Fitting a helical minibinder to a DUF192 protein

The target is a DUF192 domain-containing protein, with this sequence: MAQLYRLETETGSVVAEHVEVADTLWSRFMGLMFRRELPASHGLAIRPCNSIHMFFMRFALDVVFVDGDGRVVRVVESIRPWRASSLVRGAKAAIELPAGTAARFGVAPGVLVRMVEAGPAAA

Its site combines a helix bearing Leu25, Trp26, Arg28 and Phe29 with loops that present the aromatic Phe34, Phe55, Phe56 and Trp82 and the positively charged Arg36 and Arg58.

The binder has 78 residues in three helices and starts as: SEAERNARMMAKWILRAVMGVYDTPEDIRKELENFFRKLKEVAKKVFEKEGDEEAKKVVLKHVERVKELAFEEFKELQ

Folding the sequences together gives this model.
């Protein structure tokens, strides 16, 4: 049963309600591969992580890279399947979100975000 | 080709990820086998459930090529 989190900005905006964590070798590699969609308000935090790949992805994502304090160091908007990011210096985690989410909630370099426990996954 | 380039990029990514966790050649080789076995099984399940035999065939062929390239690259590092 996976622990779910809520992603919030320091100002209290809820960027995503149901964020899973990928923190094993396999889960970090798998990410969201082969899934048909990532629903609104869902996300995946990959940690540790300083670069991402979109191999076998079926949809575009926003990717928010954060440092050890949860401060956004880079946002890669709407990265399409079969692409990859460069290494992101200072990044300790990557948070994958539906494409368009970062702009919608003003998530940009310098913004502080945090992961708040939200209880176990419904599924 | 683009497919071959993507396969080489994916092979490097997987190899580097495994080598970031495992230290000995034996453990790295074992985990590479395990990684590709699991990847093939997930891909097979997904596309069989969706009834998409064409996608299954294409993806499994690509995974096999990525596996070949990952082991070739690992051998060159030895």
């Amino acid at each position: 049963m996976a622990q779910l989190y809520r992603l919030e900005t320091e100002t209290g905006s809820v960027v995503a309600e149901h964020v899973e964590v990928a923190d094993t070798l396999w889960s970090r590699f798998m990410g969201l591969m082969f899934r048909r969609e990532l629903p609104a308000s869902h996300g995946l935090a990959i940690r540790p992580c300083n670069s991402i790949h979109m191999f076998f992805m079926r949809f575009a994502l926003d990717v928010v890279f954060v440092d050890g304090d949860g401060r956004v160091v880079r946002v890669v908007e709407s990265i399409r399947p079969w692409r990859a990011s460069s290494l992101v210096r200072g990044a300790k985690a990557a948070i994958e979100l539906p494409a368009g989410t970062a702009a919608r909630f003003g998530v940009a370099p310098g913004v502080l975000v945090r992961m708040v426990e939200a209880g176990p996954a419904a599924a | 080709s683009e497919a071959e380039r993507n396969a080489r990029m994916m092979a490097k990514w997987i190899l580097r990820a495994v080598m970031g966790v495992y230290d000995t050649p034996e453990d790295i080789r074992k985990e590479l086998e395990n990684f590709f076995r699991k990847l093939k099984e997930v891909a097979k399940k997904v596309f069989e459930k969706e009834g998409d035999e064409e996608a299954k065939k294409v993806v499994l062929k690509h995974v096999e090529r990525v596996k070949e390239l990952a082991f070739e690259e690992f051998k060159e590092l030895q």

Every structure here is a model, and every effect on binding is predicted from those models rather than measured. Each candidate changes binder residues in the parent sequence, the best design so far.

What does A43W/H62W do, given that Ala43 rests against the target's Phe34 and His62 against its Phe56 and Trp82? Predicted binding is much weaker. The binder cannot be placed reliably, so crowding by the large tryptophan rings is only a guess.

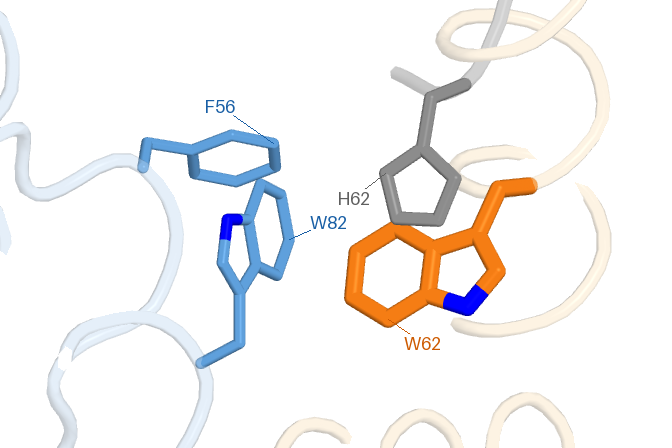
H62W near target Phe56 and Trp82, with the old side chain gray, the new one orange and target residues blue. Throughout, dashed lines are the polar contacts of just the one model drawn; the description keeps to bonds found in a majority of the models.

How does V46W/E50Y fare, when Val46 touches target Phe34 and Glu50 forms salt bridges with target Arg36 and Arg58? It is strongly disfavored by the calculation, and no dependable complex emerges. Tyrosine cannot replace the negative charge, and tryptophan may be too bulky; either could be responsible.

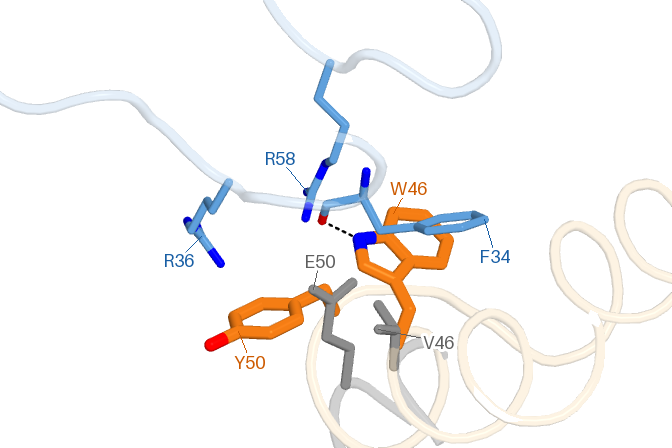
V46W/E50Y with target Phe34, Arg36 and Arg58.

Binder Trp13 lies along the target's Ser51, Ile52, His53 and Phe55, while binder Val59 meets target Phe56. What follows from W13H/V59L? This candidate is expected to be a weaker binder. Its placement is uncertain, but histidine plausibly covers less of the loop than tryptophan does.

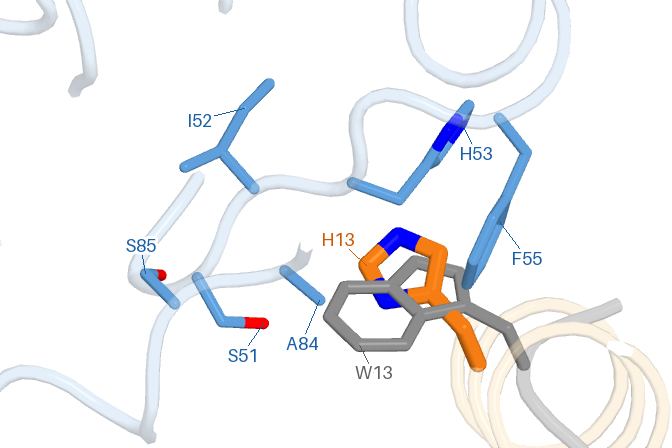
W13H beside target Ser51, Ile52, His53 and Phe55.

What about F35M/V63L, where Phe35 sits against target Trp26 and Phe29, and Val63 against target Phe56? The pair is predicted to improve binding and enters the parent sequence. Both positions keep their partners, and Met35 also reaches target Leu25. Binder Leu39 shifts from target Phe34 to Trp26, binder Val42 gains target Trp26 and Met30, and binder His62 leaves target Trp82. Flexible methionine may follow the target helix better than a rigid ring, though the credit belongs to the pair.

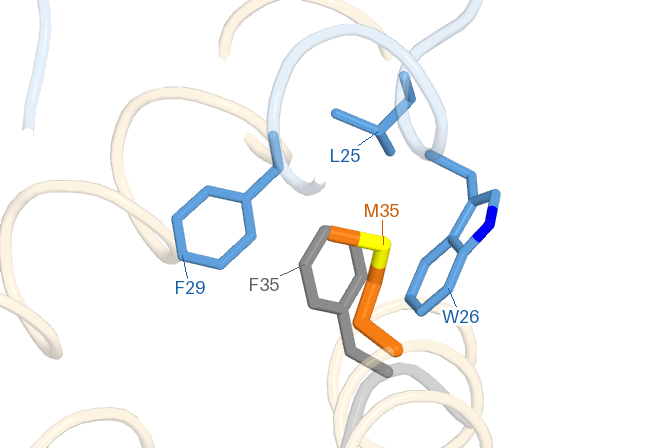
F35M with target Leu25, Trp26 and Phe29.

Binder Met10 nestles among target Phe29, Phe55 and Phe56, whereas binder Ala17 only grazes target Leu25. How does M10W/A17L turn out? It is computed to be highly unfavorable, with no trustworthy binding arrangement. Tryptophan may not fit the space that methionine occupies between those rings.

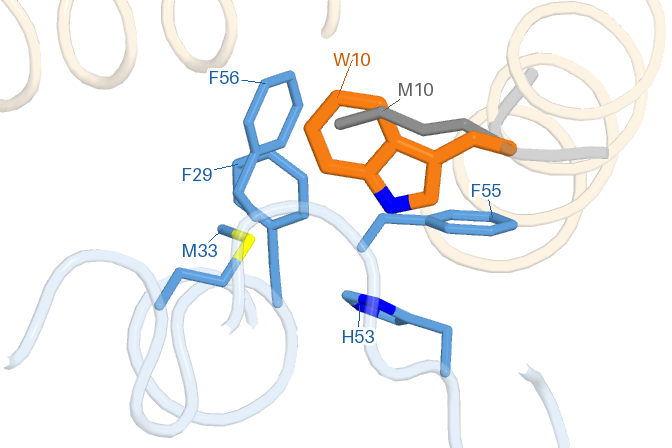
M10W among target Phe29, Met33, His53, Phe55 and Phe56.

What happens with I14L/L63M, where Ile14 contacts target Phe29 and Leu63 contacts target Phe56? Predicted binding is weaker. Both contacts persist and Met63 adds target Phe34, while binder Val42 loses target Trp26. These small shifts do not clearly explain the result.

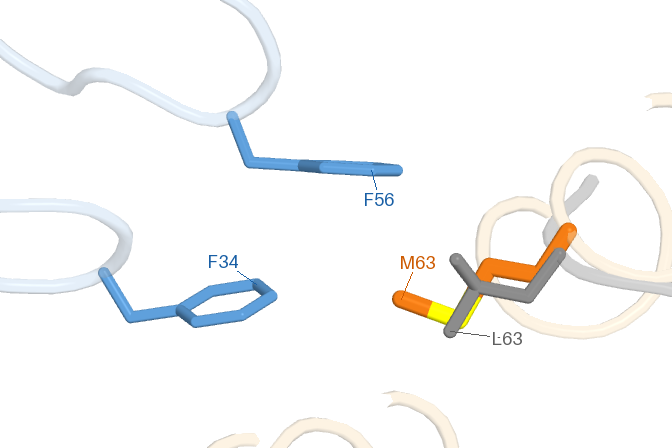
L63M with target Phe34 and Phe56.

Binder Ala17 is at the fringe of target Leu25, and binder Met35 lies across target Leu25, Trp26 and Phe29. What does A17Q/M35I bring? It is predicted to impair binding. Gln17 finds no lasting partner, and Ile35 merely brushes Trp26 and Phe29. Binder Met10 and Phe47 also lose target Phe29 and Phe34, respectively. The shorter, branched isoleucine probably lacks methionine's reach.

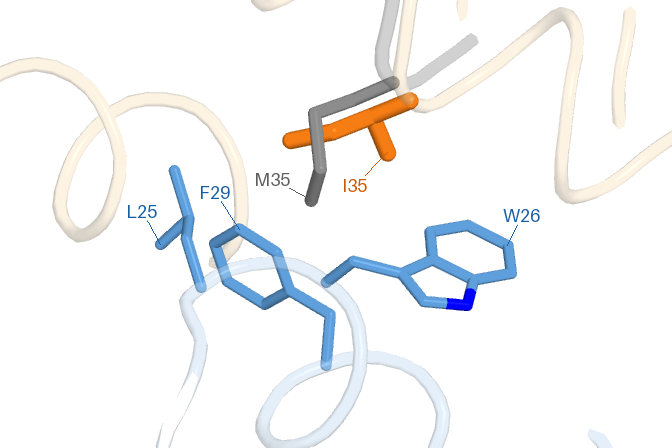
M35I beside target Leu25, Trp26 and Phe29.

How is I14M/K38W received, with Ile14 against target Phe29 and Lys38 against target Trp26? It is disfavored by the calculation. The new side chains keep those partners, but binder Val42 loses Trp26 and binder Phe47 loses target Phe34. Other contacts form, including binder Leu39 with Phe34, so the reason remains unclear.

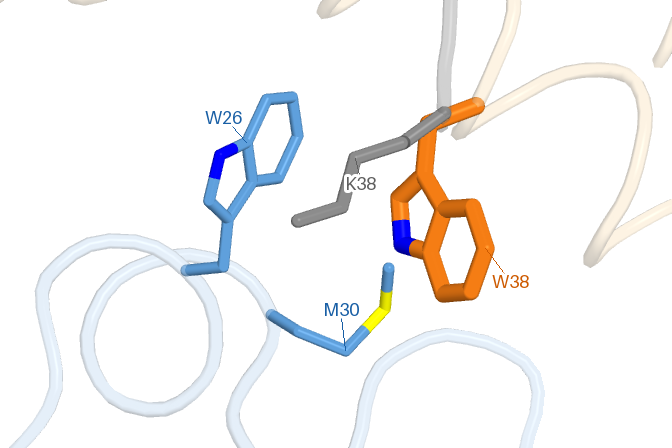
K38W with target Trp26 and Met30.

And I14W/K38Y, at the same positions facing target Phe29 and Trp26? A much weaker binder is expected, and the model settles on no convincing complex. Every candidate that replaces Ile14 fares worse, suggesting that its compact shape suits this spot, although each also carries another change.

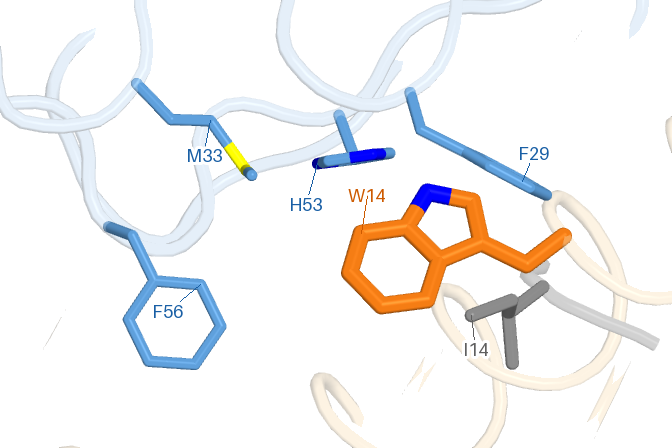
I14W near target Phe29, Met33, His53 and Phe56.

What comes of M35S/E50W, which replaces the methionine on the target helix and the glutamate paired with target Arg36 and Arg58? Predicted binding is far weaker, and the binder's position is in doubt. Serine offers little nonpolar surface and tryptophan no charge, so both regions may suffer.

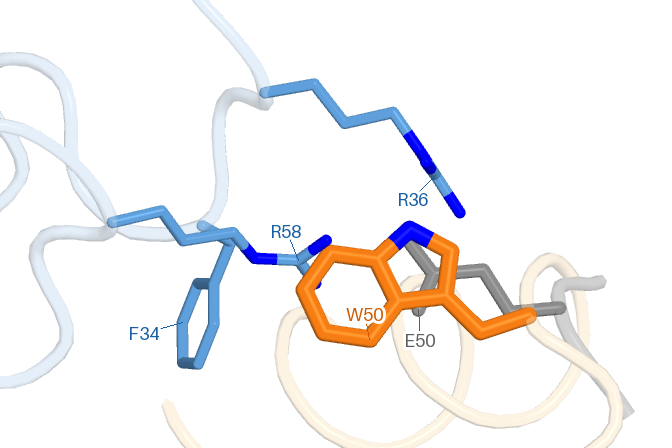
E50W with target Phe34, Arg36 and Arg58, shown with the candidate laid onto the parent's pose.

Binder Arg5 has no regular partner on the target, while binder Val59 now touches target Phe34 and Phe56. Where does R5E/V59S lead? It is strongly favored by the calculation, and both changes are carried forward. Glu5 likewise makes no consistent contact, Ser59 stays against Phe56, and binder His62 regains target Trp82. The contacts hardly explain so large a gain. A smaller residue at 59 might let the helix settle, or the charge reversal might suit a site bordered by arginines.

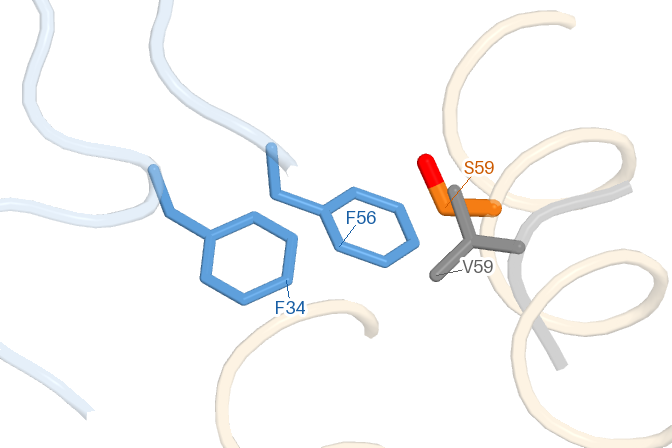
V59S beside target Phe34 and Phe56.

What is the effect of Y22K/L63V, given that Tyr22, in a binder loop, leans on target Leu25, and Leu63 on target Phe56? It is predicted to impair binding severely. Lys22 holds no stable contact, while Val63 still meets Phe56. Binder Trp13 trades target Ser51 and Ala84 for Phe29. Losing the tyrosine's cover over Leu25 may matter, as may shortening the side chain at 63.

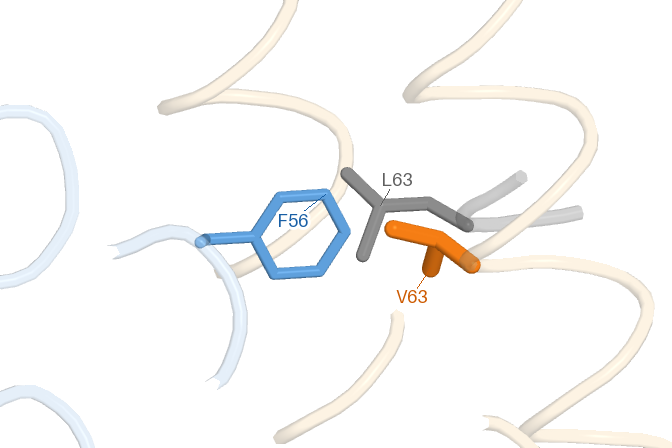
L63V with target Phe56.

Binder His62 touches target Phe56 and Trp82, and binder Glu76 has no persistent target contact. How does H62F/E76K compare? Predicted binding is essentially unchanged, so the parent sequence stays. Phe62 keeps the same neighbors, suggesting that either ring can serve, while binder Met35 and Leu39 lose target Leu25 and Met33, respectively.

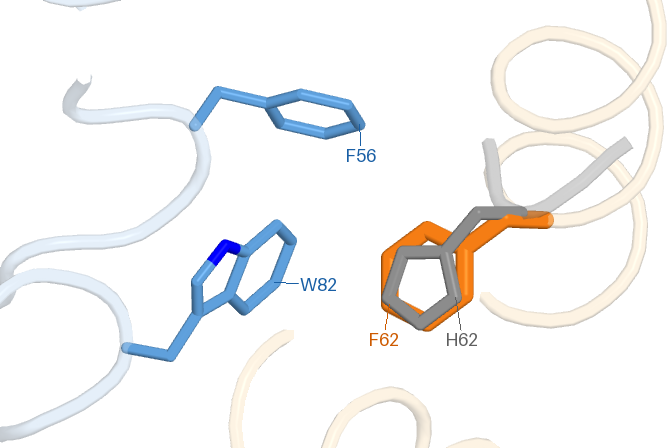
H62F with target Phe56 and Trp82.

What does M10L/A43I do, with Met10 among target Phe29, Phe55 and Phe56, and Ala43 against target Phe34? The pair is computed to be very unfavorable. Ile43 reaches both Phe34 and Phe56, but Leu10 contacts target His53 and Phe55, and binder Trp13 loses Phe55. Branched leucine may disturb the way the first helix sits on this loop.

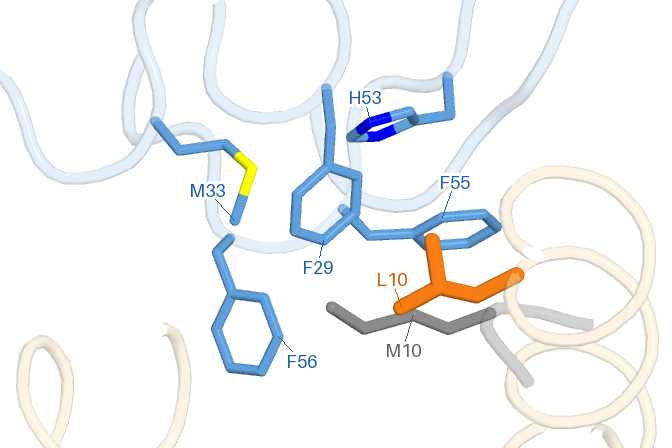
M10L among target Phe29, Met33, His53, Phe55 and Phe56.

What about A17Y/A43I, where Ala17 only skims target Leu25 and Phe29, and Ala43 touches target Phe34? Predicted binding is stronger, and this candidate becomes the parent sequence. Tyr17 lies against target Leu25, Arg28 and Phe29 and hydrogen-bonds to the Leu25 backbone. Ile43 again spans target Phe34 and Phe56, while binder Trp13 gains Phe29 and a hydrogen bond to target Ser51. Tyrosine seems to fill unused space with its ring while its hydroxyl finds a polar partner. Since A43I also appears in the previous candidate, the contrast points to a cost from M10L, a benefit from A17Y, or both.

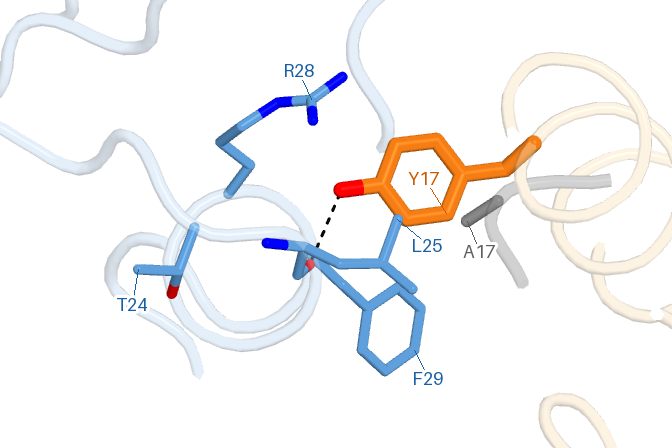
A17Y with target Thr24, Leu25, Arg28 and Phe29.

Binder Asn6 lightly brushes target Trp82, and binder Val21 rests on target Leu25. What results from N6R/V21N? The calculation finds little difference, and neither change is kept. Arg6 lies against Trp82, and Asn21 retains Leu25 while hydrogen-bonding to target Arg28. The cost of taking polar groups out of water may offset these new contacts.

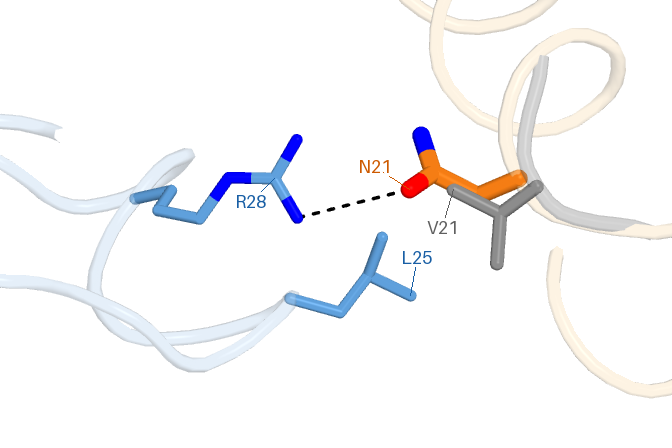
V21N beside target Leu25 and Arg28.

The best design overall carries R5E/A17Y/F35M/A43I/V59S/V63L. Its interface is modelled with confidence, and it is expected to be a much stronger binder than the starting design. Its sequence is: SEAEENARMMAKWILRYVMGVYDTPEDIRKELENMFRKLKEVIKKVFEKEGDEEAKKVSLKHLERVKELAFEEFKELQ

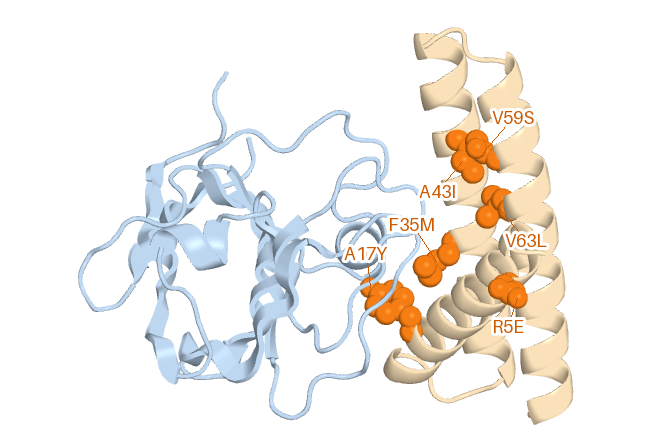
The whole final complex, with the target pale blue, the binder pale orange and side chains that differ from the start as orange spheres.

The predictions favor a binder that covers this target's aromatic surface with closely fitted nonpolar side chains. On the binder's first helix, that means flexible Met10 against target Phe55 and Phe56, broad Trp13 along the target loop from Ser51 to Phe55, compact Ile14 on target Phe29, and Tyr17 offering a ring and a hydrogen bond to the target helix. On the second, it means Met35 reaching target Phe29, a nonpolar cluster of Leu39, Val42, Ile43, Val46 and Phe47 around target Phe34, and acidic Glu50 facing target Arg36 and Arg58. On the third, the favored designs have small Ser59 by target Phe56, a ring at 62 by target Trp82, and leucine at 63. Binder Glu5 accompanies these without a direct partner.

The predictions argue against tryptophan at binder positions 10, 14, 43 and 46, against shrinking Trp13 or Met35, and against giving up the ring of Tyr22 or the charge of Glu50. Because all changes come in pairs, these single-position preferences are inferences, and an added contact alone does not ensure stronger predicted binding.